A phenylalanine on a loop marks one edge of this binding site, beside a sheet bearing positive charges and a helix lined with hydrophobic side chains. It belongs to our target, a DUF302 domain-containing protein from Flavobacteriaceae.

The target sequence: MERKNPAKKKGMKNQNYTESQHTAFCISQRYGSQPFSEILDNIKGALKRREFDILFELNLKDYLKNHLKDMPSQVILSVCNPETAFSALSKDPQTGIFLPCSVTVKEIEQGNIKVSIEDTGITWSPSKELTQIARKTTETLKGILPEAEQPGMKL

The starting minibinder, 86 residues long: SSYSKKLKKLLKAMEKARKKDDPEKAREYMIEIIEVLLKMLASTDNDDLDILAIKILQFLLVDDGGEEENFKKMMFLVEKLEKQEQ

The predicted pose of the binder on its target:
């Protein structure tokens, strides 16, 4: 959970562990050893291995290239696990407000890539019936973060 | 000059145009809303604002015939966005 750069090392974990940050609606993690395109591909693979369909992909830099010069790379993914979506909508049709789930991949600066996932345990504002589904969805999404630089534990 | 105030104004204007059966005007407001949302995503490094903007965009673009319900959902999300802007 703790990372040292020349900084500080904690314990004897794998050389490439990372710290995640938790905000009001998101869990995010930063990466420094792979290019943007590789992080993005690894995240897509990790999502697909967890049976999330990628319903929508927006490359914001490409979309805005004629309006904003030198914009850092940013990709927005809208993702859905159909089994989870079916279960959630069956229990509470109002869940549609918060489906699909969001994952973003953003270049903060060269060599500093951030992946952010939606915390569905919070954003879905789950009723009693939805609580387990929403939390499980968040835990499943969190699993993609370690794979951003180390894909294929489950290739 | 907050993004949430601009989005509220535009969303209400779009809904008013829809209710008056003025689809060309509603489309003009929709385009303005999309531009505001994309500017938010491009200009801020705030994950919570980004997630809320993305969800508003998703409802704006869905074509399921539920425009009034989708308007209410988007207004709800803009209220959450306002709290996050501080």

No affinities were measured: every structure and outcome here is a computed prediction. Each design made swaps in the binder, starting from the best design so far, and only improvements were carried forward.

The first design was p.Asp48Asn/p.Leu60Tyr, both in helix 3. Asp48 hydrogen-bonded to the target's Thr23 and the backbone of Ala24 and Phe25, while binder Leu60 had no lasting contact. Predicted binding decreased. Asn48 kept those bonds but stopped packing against Phe25, and Tyr60 found no partner. Either swap could have been responsible.

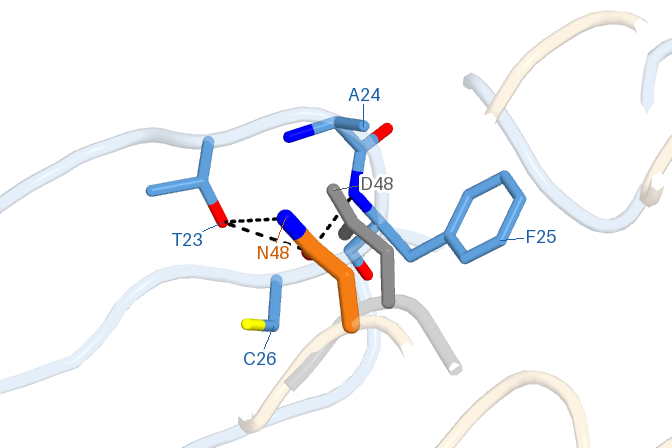
The p.Asp48Asn swap, old side chain gray and new one orange, with target Thr23 to Cys26 in blue. The close-ups each come from a single predicted structure, whose polar contacts are dashed; the discussion ignores those that don't recur across predictions.

In p.Ala42Gly/p.Asp45Asn, helix 2's Ala42 had rested on target Met71, and Asp45, in the following loop, had formed salt bridges with target Arg30, Lys106 and Lys114. The change seemed to hurt modelled binding. Neither replacement held a contact. Lost charge pairing may have mattered, as may glycine's tendency to loosen helices.

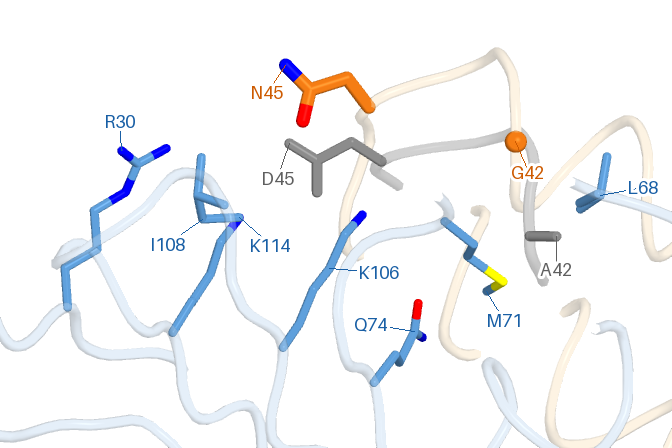
The p.Ala42Gly/p.Asp45Asn swaps near target Arg30, Met71, Lys106 and Lys114.

Next, p.Leu41Phe/p.Asp45Pro replaced the same aspartate along with Leu41, which touched target Leu60 and bonded through its backbone to Gln74. Interaction was predicted to be disfavoured. Phe41 reached further, to target Ile76 and Thr104, but Pro45 only grazed Lys114. The extra packing perhaps could not repay the missing salt bridges.

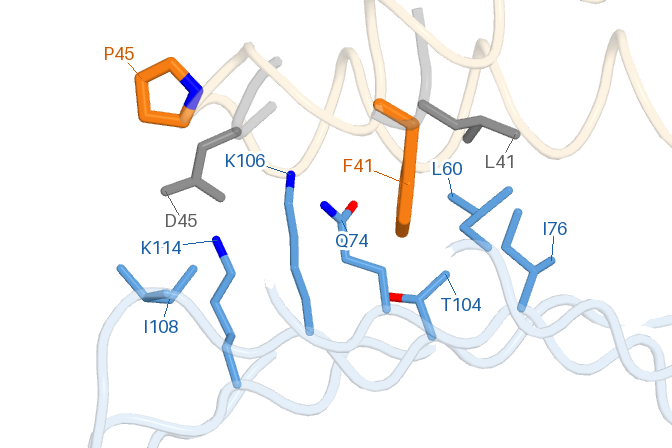
The p.Leu41Phe/p.Asp45Pro swaps with target Leu60, Ile76, Thr104 and Lys114.

With p.Asp48Asn/p.Asp63His/p.Glu69Leu, the aspartate holding the target's Phe25 loop changed alongside Asp63, which had no steady partner, and Glu69, which brushed target Gln94. Computed binding fell. Asn48 retained its contacts, the other two made no lasting ones, and binder Asp45 lost target Arg30. These small differences did not clearly explain the result.

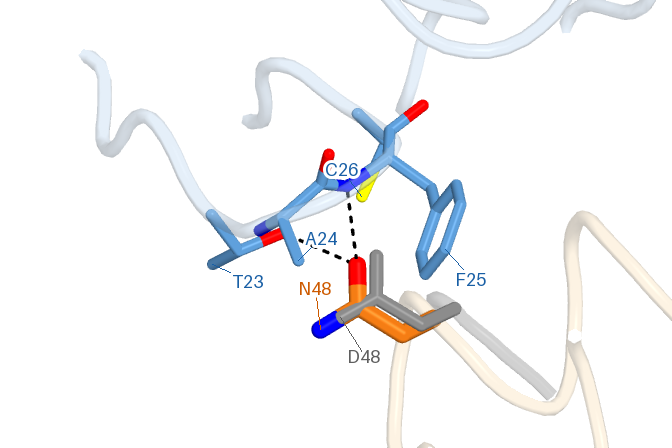
The p.Asp48Asn swap beside target Thr23, Ala24 and Phe25.

Then came p.Leu38Arg/p.Asp47Trp/p.Asp50Lys. Leu38 lay against target Tyr63 and Leu64, Asp47 engaged target Cys26, Ser28, Ser116 and Lys114, and Asp50 paired with target Lys106. The change appeared to hurt predicted binding badly. The binder could no longer be placed reliably. Trading acids for bulk and positive charge near lysines, while charging a hydrophobic contact, offered several plausible causes.

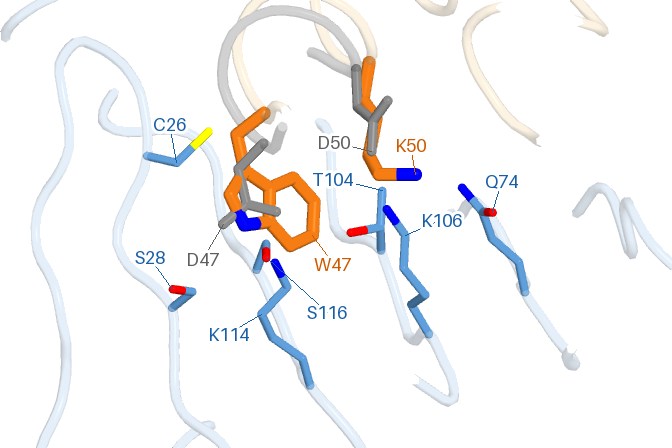
The p.Asp47Trp/p.Asp50Lys swaps, laid onto the earlier pose, with target Ser28, Lys106 and Lys114.

The single swap p.Ile51Met altered a helix 3 residue nestled against target Cys26 and Glu118. Modelled interaction was essentially unaffected. Methionine kept both neighbours and added target Ser102, suggesting that another nonpolar side chain of similar size could do the job.

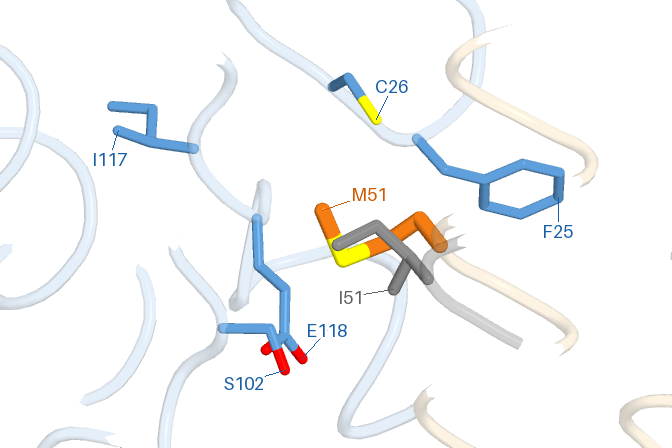
The p.Ile51Met swap among target Cys26, Ser102 and Glu118.

In p.Asp50Met/p.Asp63His/p.Phe76Lys, Asp50 had paired with target Lys106, Asp63 had been unengaged, and helix 4's Phe76 had leaned on target Phe98. Predicted binding increased, making this the best design so far. Met50 packed against target Thr104, His63 skimmed target Ile97, and Lys76 held no contact. Binder Lys80 gained a hydrogen bond to target Ser125, although Asp45 lost its bridges to target Arg30 and Lys114. Nonpolar packing on the sheet may have suited position 50, but that swap was never tested alone.

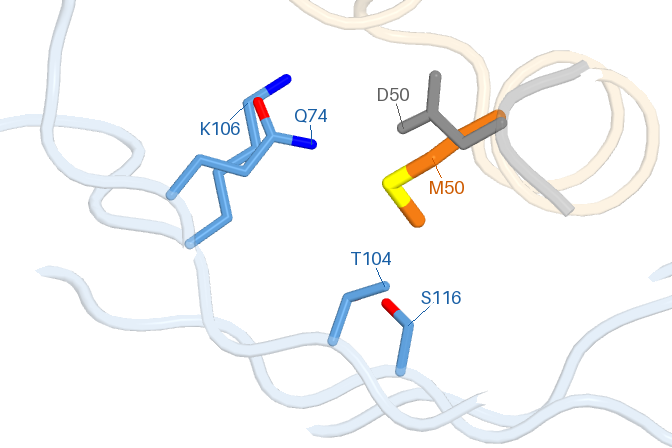
The p.Asp50Met swap facing target Thr104 and Lys106.

On that background, p.Ala42Gly/p.Asp48Gly/p.Ile51Tyr changed residues touching the target's Met71, its Phe25 loop, and its Cys26 and Glu118, respectively. This seemed to do great harm to computed binding. Both glycines made only glancing contacts, and position 48's hydrogen bonds vanished. Tyr51 bonded to Glu118 but left Cys26. A released target loop and floppier binder helices were plausible reasons.

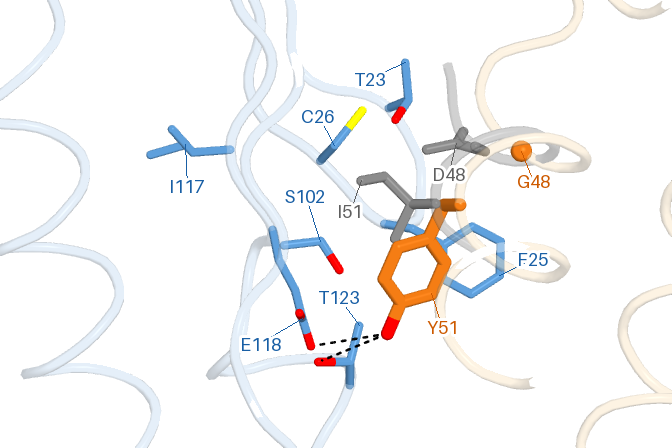
The p.Asp48Gly/p.Ile51Tyr swaps with target Phe25, Cys26 and Glu118.

For p.Ala42Gln/p.Met50Arg/p.Lys73Arg, the old target partners were Met71, Thr104 and, faintly, Ile97. Interaction was expected to be disfavoured. The binder shifted, with Gln42 merely brushing target Leu64 and Arg73 forming a salt bridge to target Asp92. Arg50 sat near target Lys106, where repulsion may have outweighed that gain.

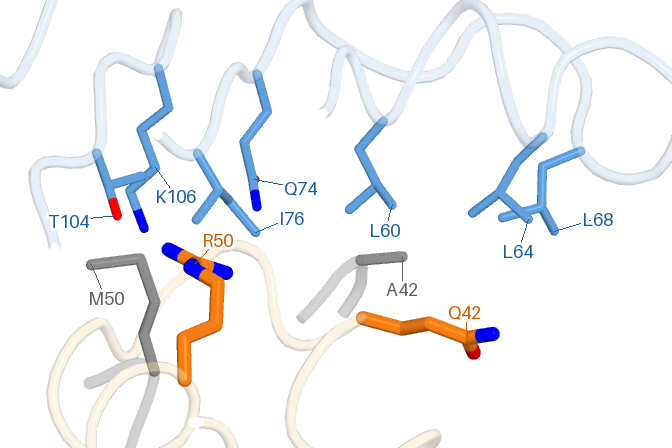
The p.Ala42Gln/p.Met50Arg swaps near target Leu64, Thr104 and Lys106.

The design p.Asp48Gln/p.Leu52Ala replaced two residues lying against target Phe25, the aspartate also bonding to that loop's backbone. Predicted binding dropped sharply. No dependable arrangement of the complex emerged. Glutamine may have been too long for the hydrogen bonds, and alanine too short to cover the ring.

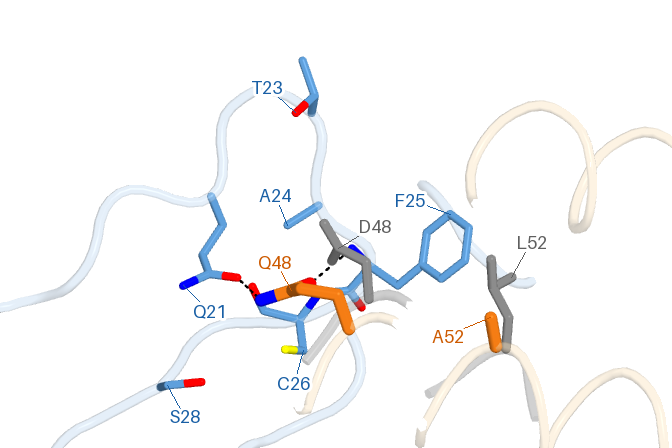
The p.Asp48Gln/p.Leu52Ala swaps with target Thr23, Ala24 and Phe25.

In helix 4, p.Asn70Ser changed a residue with no persistent target contact. It seemed to do nothing to modelled binding. Serine was equally unengaged, which probably explained why.

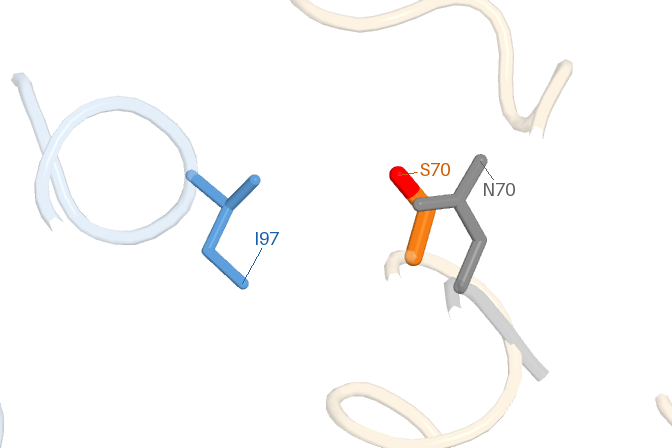
The p.Asn70Ser swap and target Ile97.

Back in helix 2 came p.Leu41Ala/p.Ser43Thr. Leu41 by now only skimmed target Leu60, Gln74 and Ile76, and Ser43 had no steady partner. Interaction was predicted to be favoured, and both swaps were kept. The binder shifted: Thr43 met target Leu68, Lys39 met target His67, and Asp45 regained target Arg30 and Lys114, though Asp47 lost some contacts. Ala41 touched the target only lightly, so its smaller size, threonine's added methyl, or both may have let the helix settle differently.

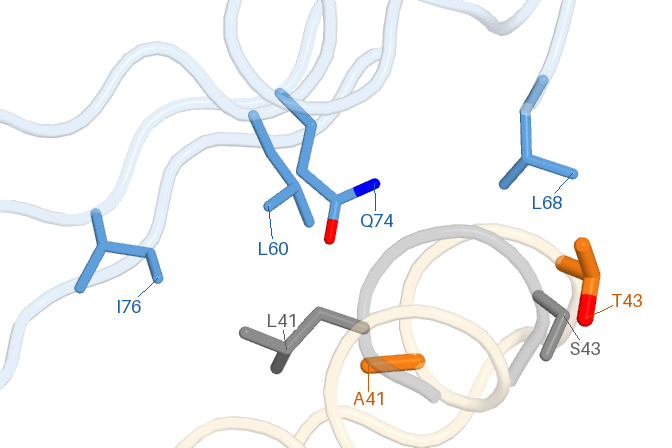
The p.Leu41Ala/p.Ser43Thr swaps with target Leu60, Leu68, Gln74 and Ile76.

Then p.Asp48Asn was tried alone, with Asp48 bonding to target Thr23 and the backbone from Ala24 to Cys26. Computed binding showed no real change. Asn48 kept the bonds to Phe25 and Cys26, and binder Gln84 picked up the Ala24 backbone, perhaps compensating.

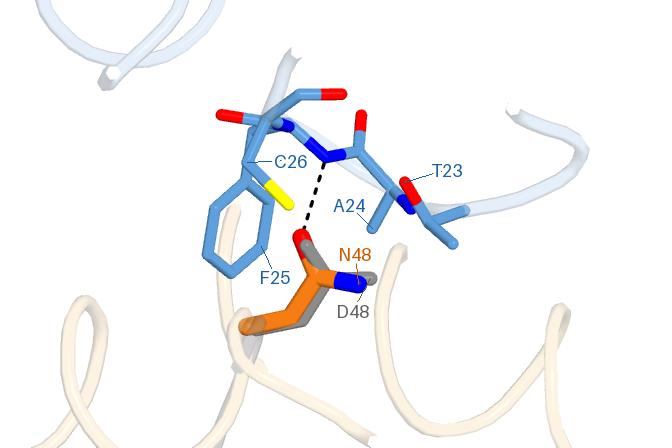
The p.Asp48Asn swap against target Thr23 to Cys26.

In p.Lys9Leu/p.Lys80Ala, helix 1's Lys9 had no regular partner, while helix 4's Lys80 lay across target Ala24, Phe25 and Ile122. The change appeared neutral in the prediction. Leu9 stayed unengaged and Ala80 kept Phe25, suggesting that lysine's longer reach was dispensable.

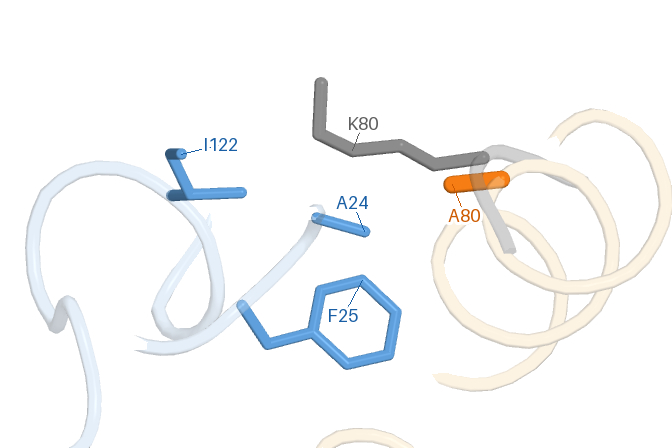
The p.Lys80Ala swap beside target Ala24, Phe25 and Ile122.

The swap p.Lys39Ile replaced the helix 2 lysine resting on target His67. Modelled interaction was favoured, giving a new best design so far. Ile39 touched both His67 and Leu64, and binder Glu35 gained a hydrogen bond to His67. A branched, uncharged side chain likely suited this hydrophobic stretch of target helix.

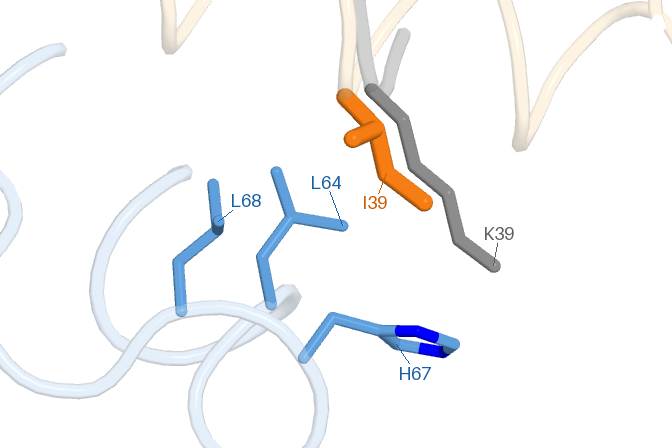
The p.Lys39Ile swap with target Leu64, His67 and Leu68.

With Ile39 in place, p.Asp48Asn was repeated, the aspartate still holding target Thr23 to Cys26. Predicted binding decreased. Asn48 bonded to Thr23 and Phe25 but lost the Ala24 and Cys26 backbone, and binder Ile39 parted from target Leu64. Asparagine, a weaker hydrogen-bond acceptor, apparently substituted adequately only in some surroundings.

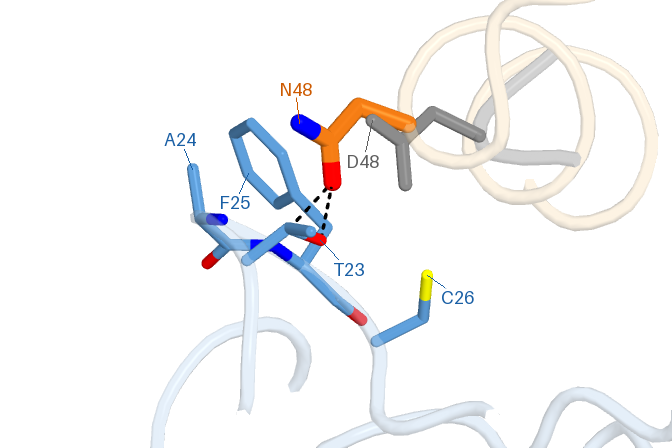
The p.Asp48Asn swap with target Thr23, Ala24, Phe25 and Cys26.

The overall best design was p.Lys39Ile/p.Leu41Ala/p.Ser43Thr/p.Asp50Met/p.Asp63His/p.Phe76Lys, predicted to bind far better than the start, with a confidently modelled interface.

Its sequence: SSYSKKLKKLLKAMEKARKKDDPEKAREYMIEIIEVLLIMAATTDNDDLMILAIKILQFLLVHDGGEEENFKKMMKLVEKLEKQEQ

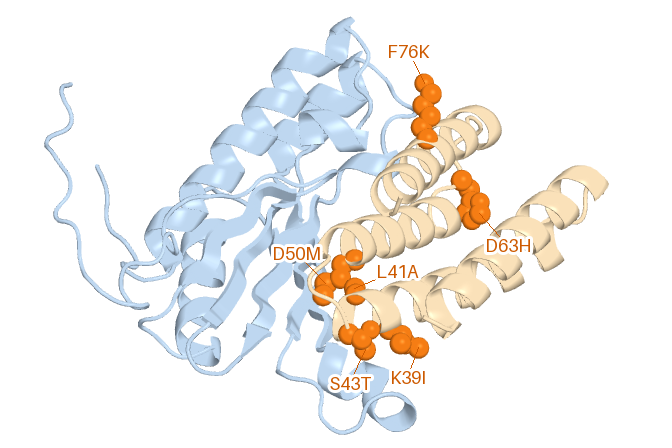
The final complex, target pale blue and binder pale orange, with side chains that differ from the start as orange spheres.

Along binder helix 2, the predictions favoured hydrophobic packing against the target's helix, with Leu38 and Ile39 followed by compact residues at 41 to 43. Only Ile39 showed its benefit in isolation. Next they favoured acids at 45 and 47, facing the target's Arg30, Lys106 and Lys114, and nonpolar side chains at 50 and 51 over the sheet. At the target's Phe25 loop, Asp48 was the most dependable hydrogen-bonding partner, with binder Ile51, Leu77 and Leu81 around the ring.

The predictions disfavoured designs that put positive charge at 50, removed the acid at 45, placed glycine in the contacting helices or stripped away the partners of target Phe25. Those warnings all came from combined swaps, so each one's share of the harm remained uncertain.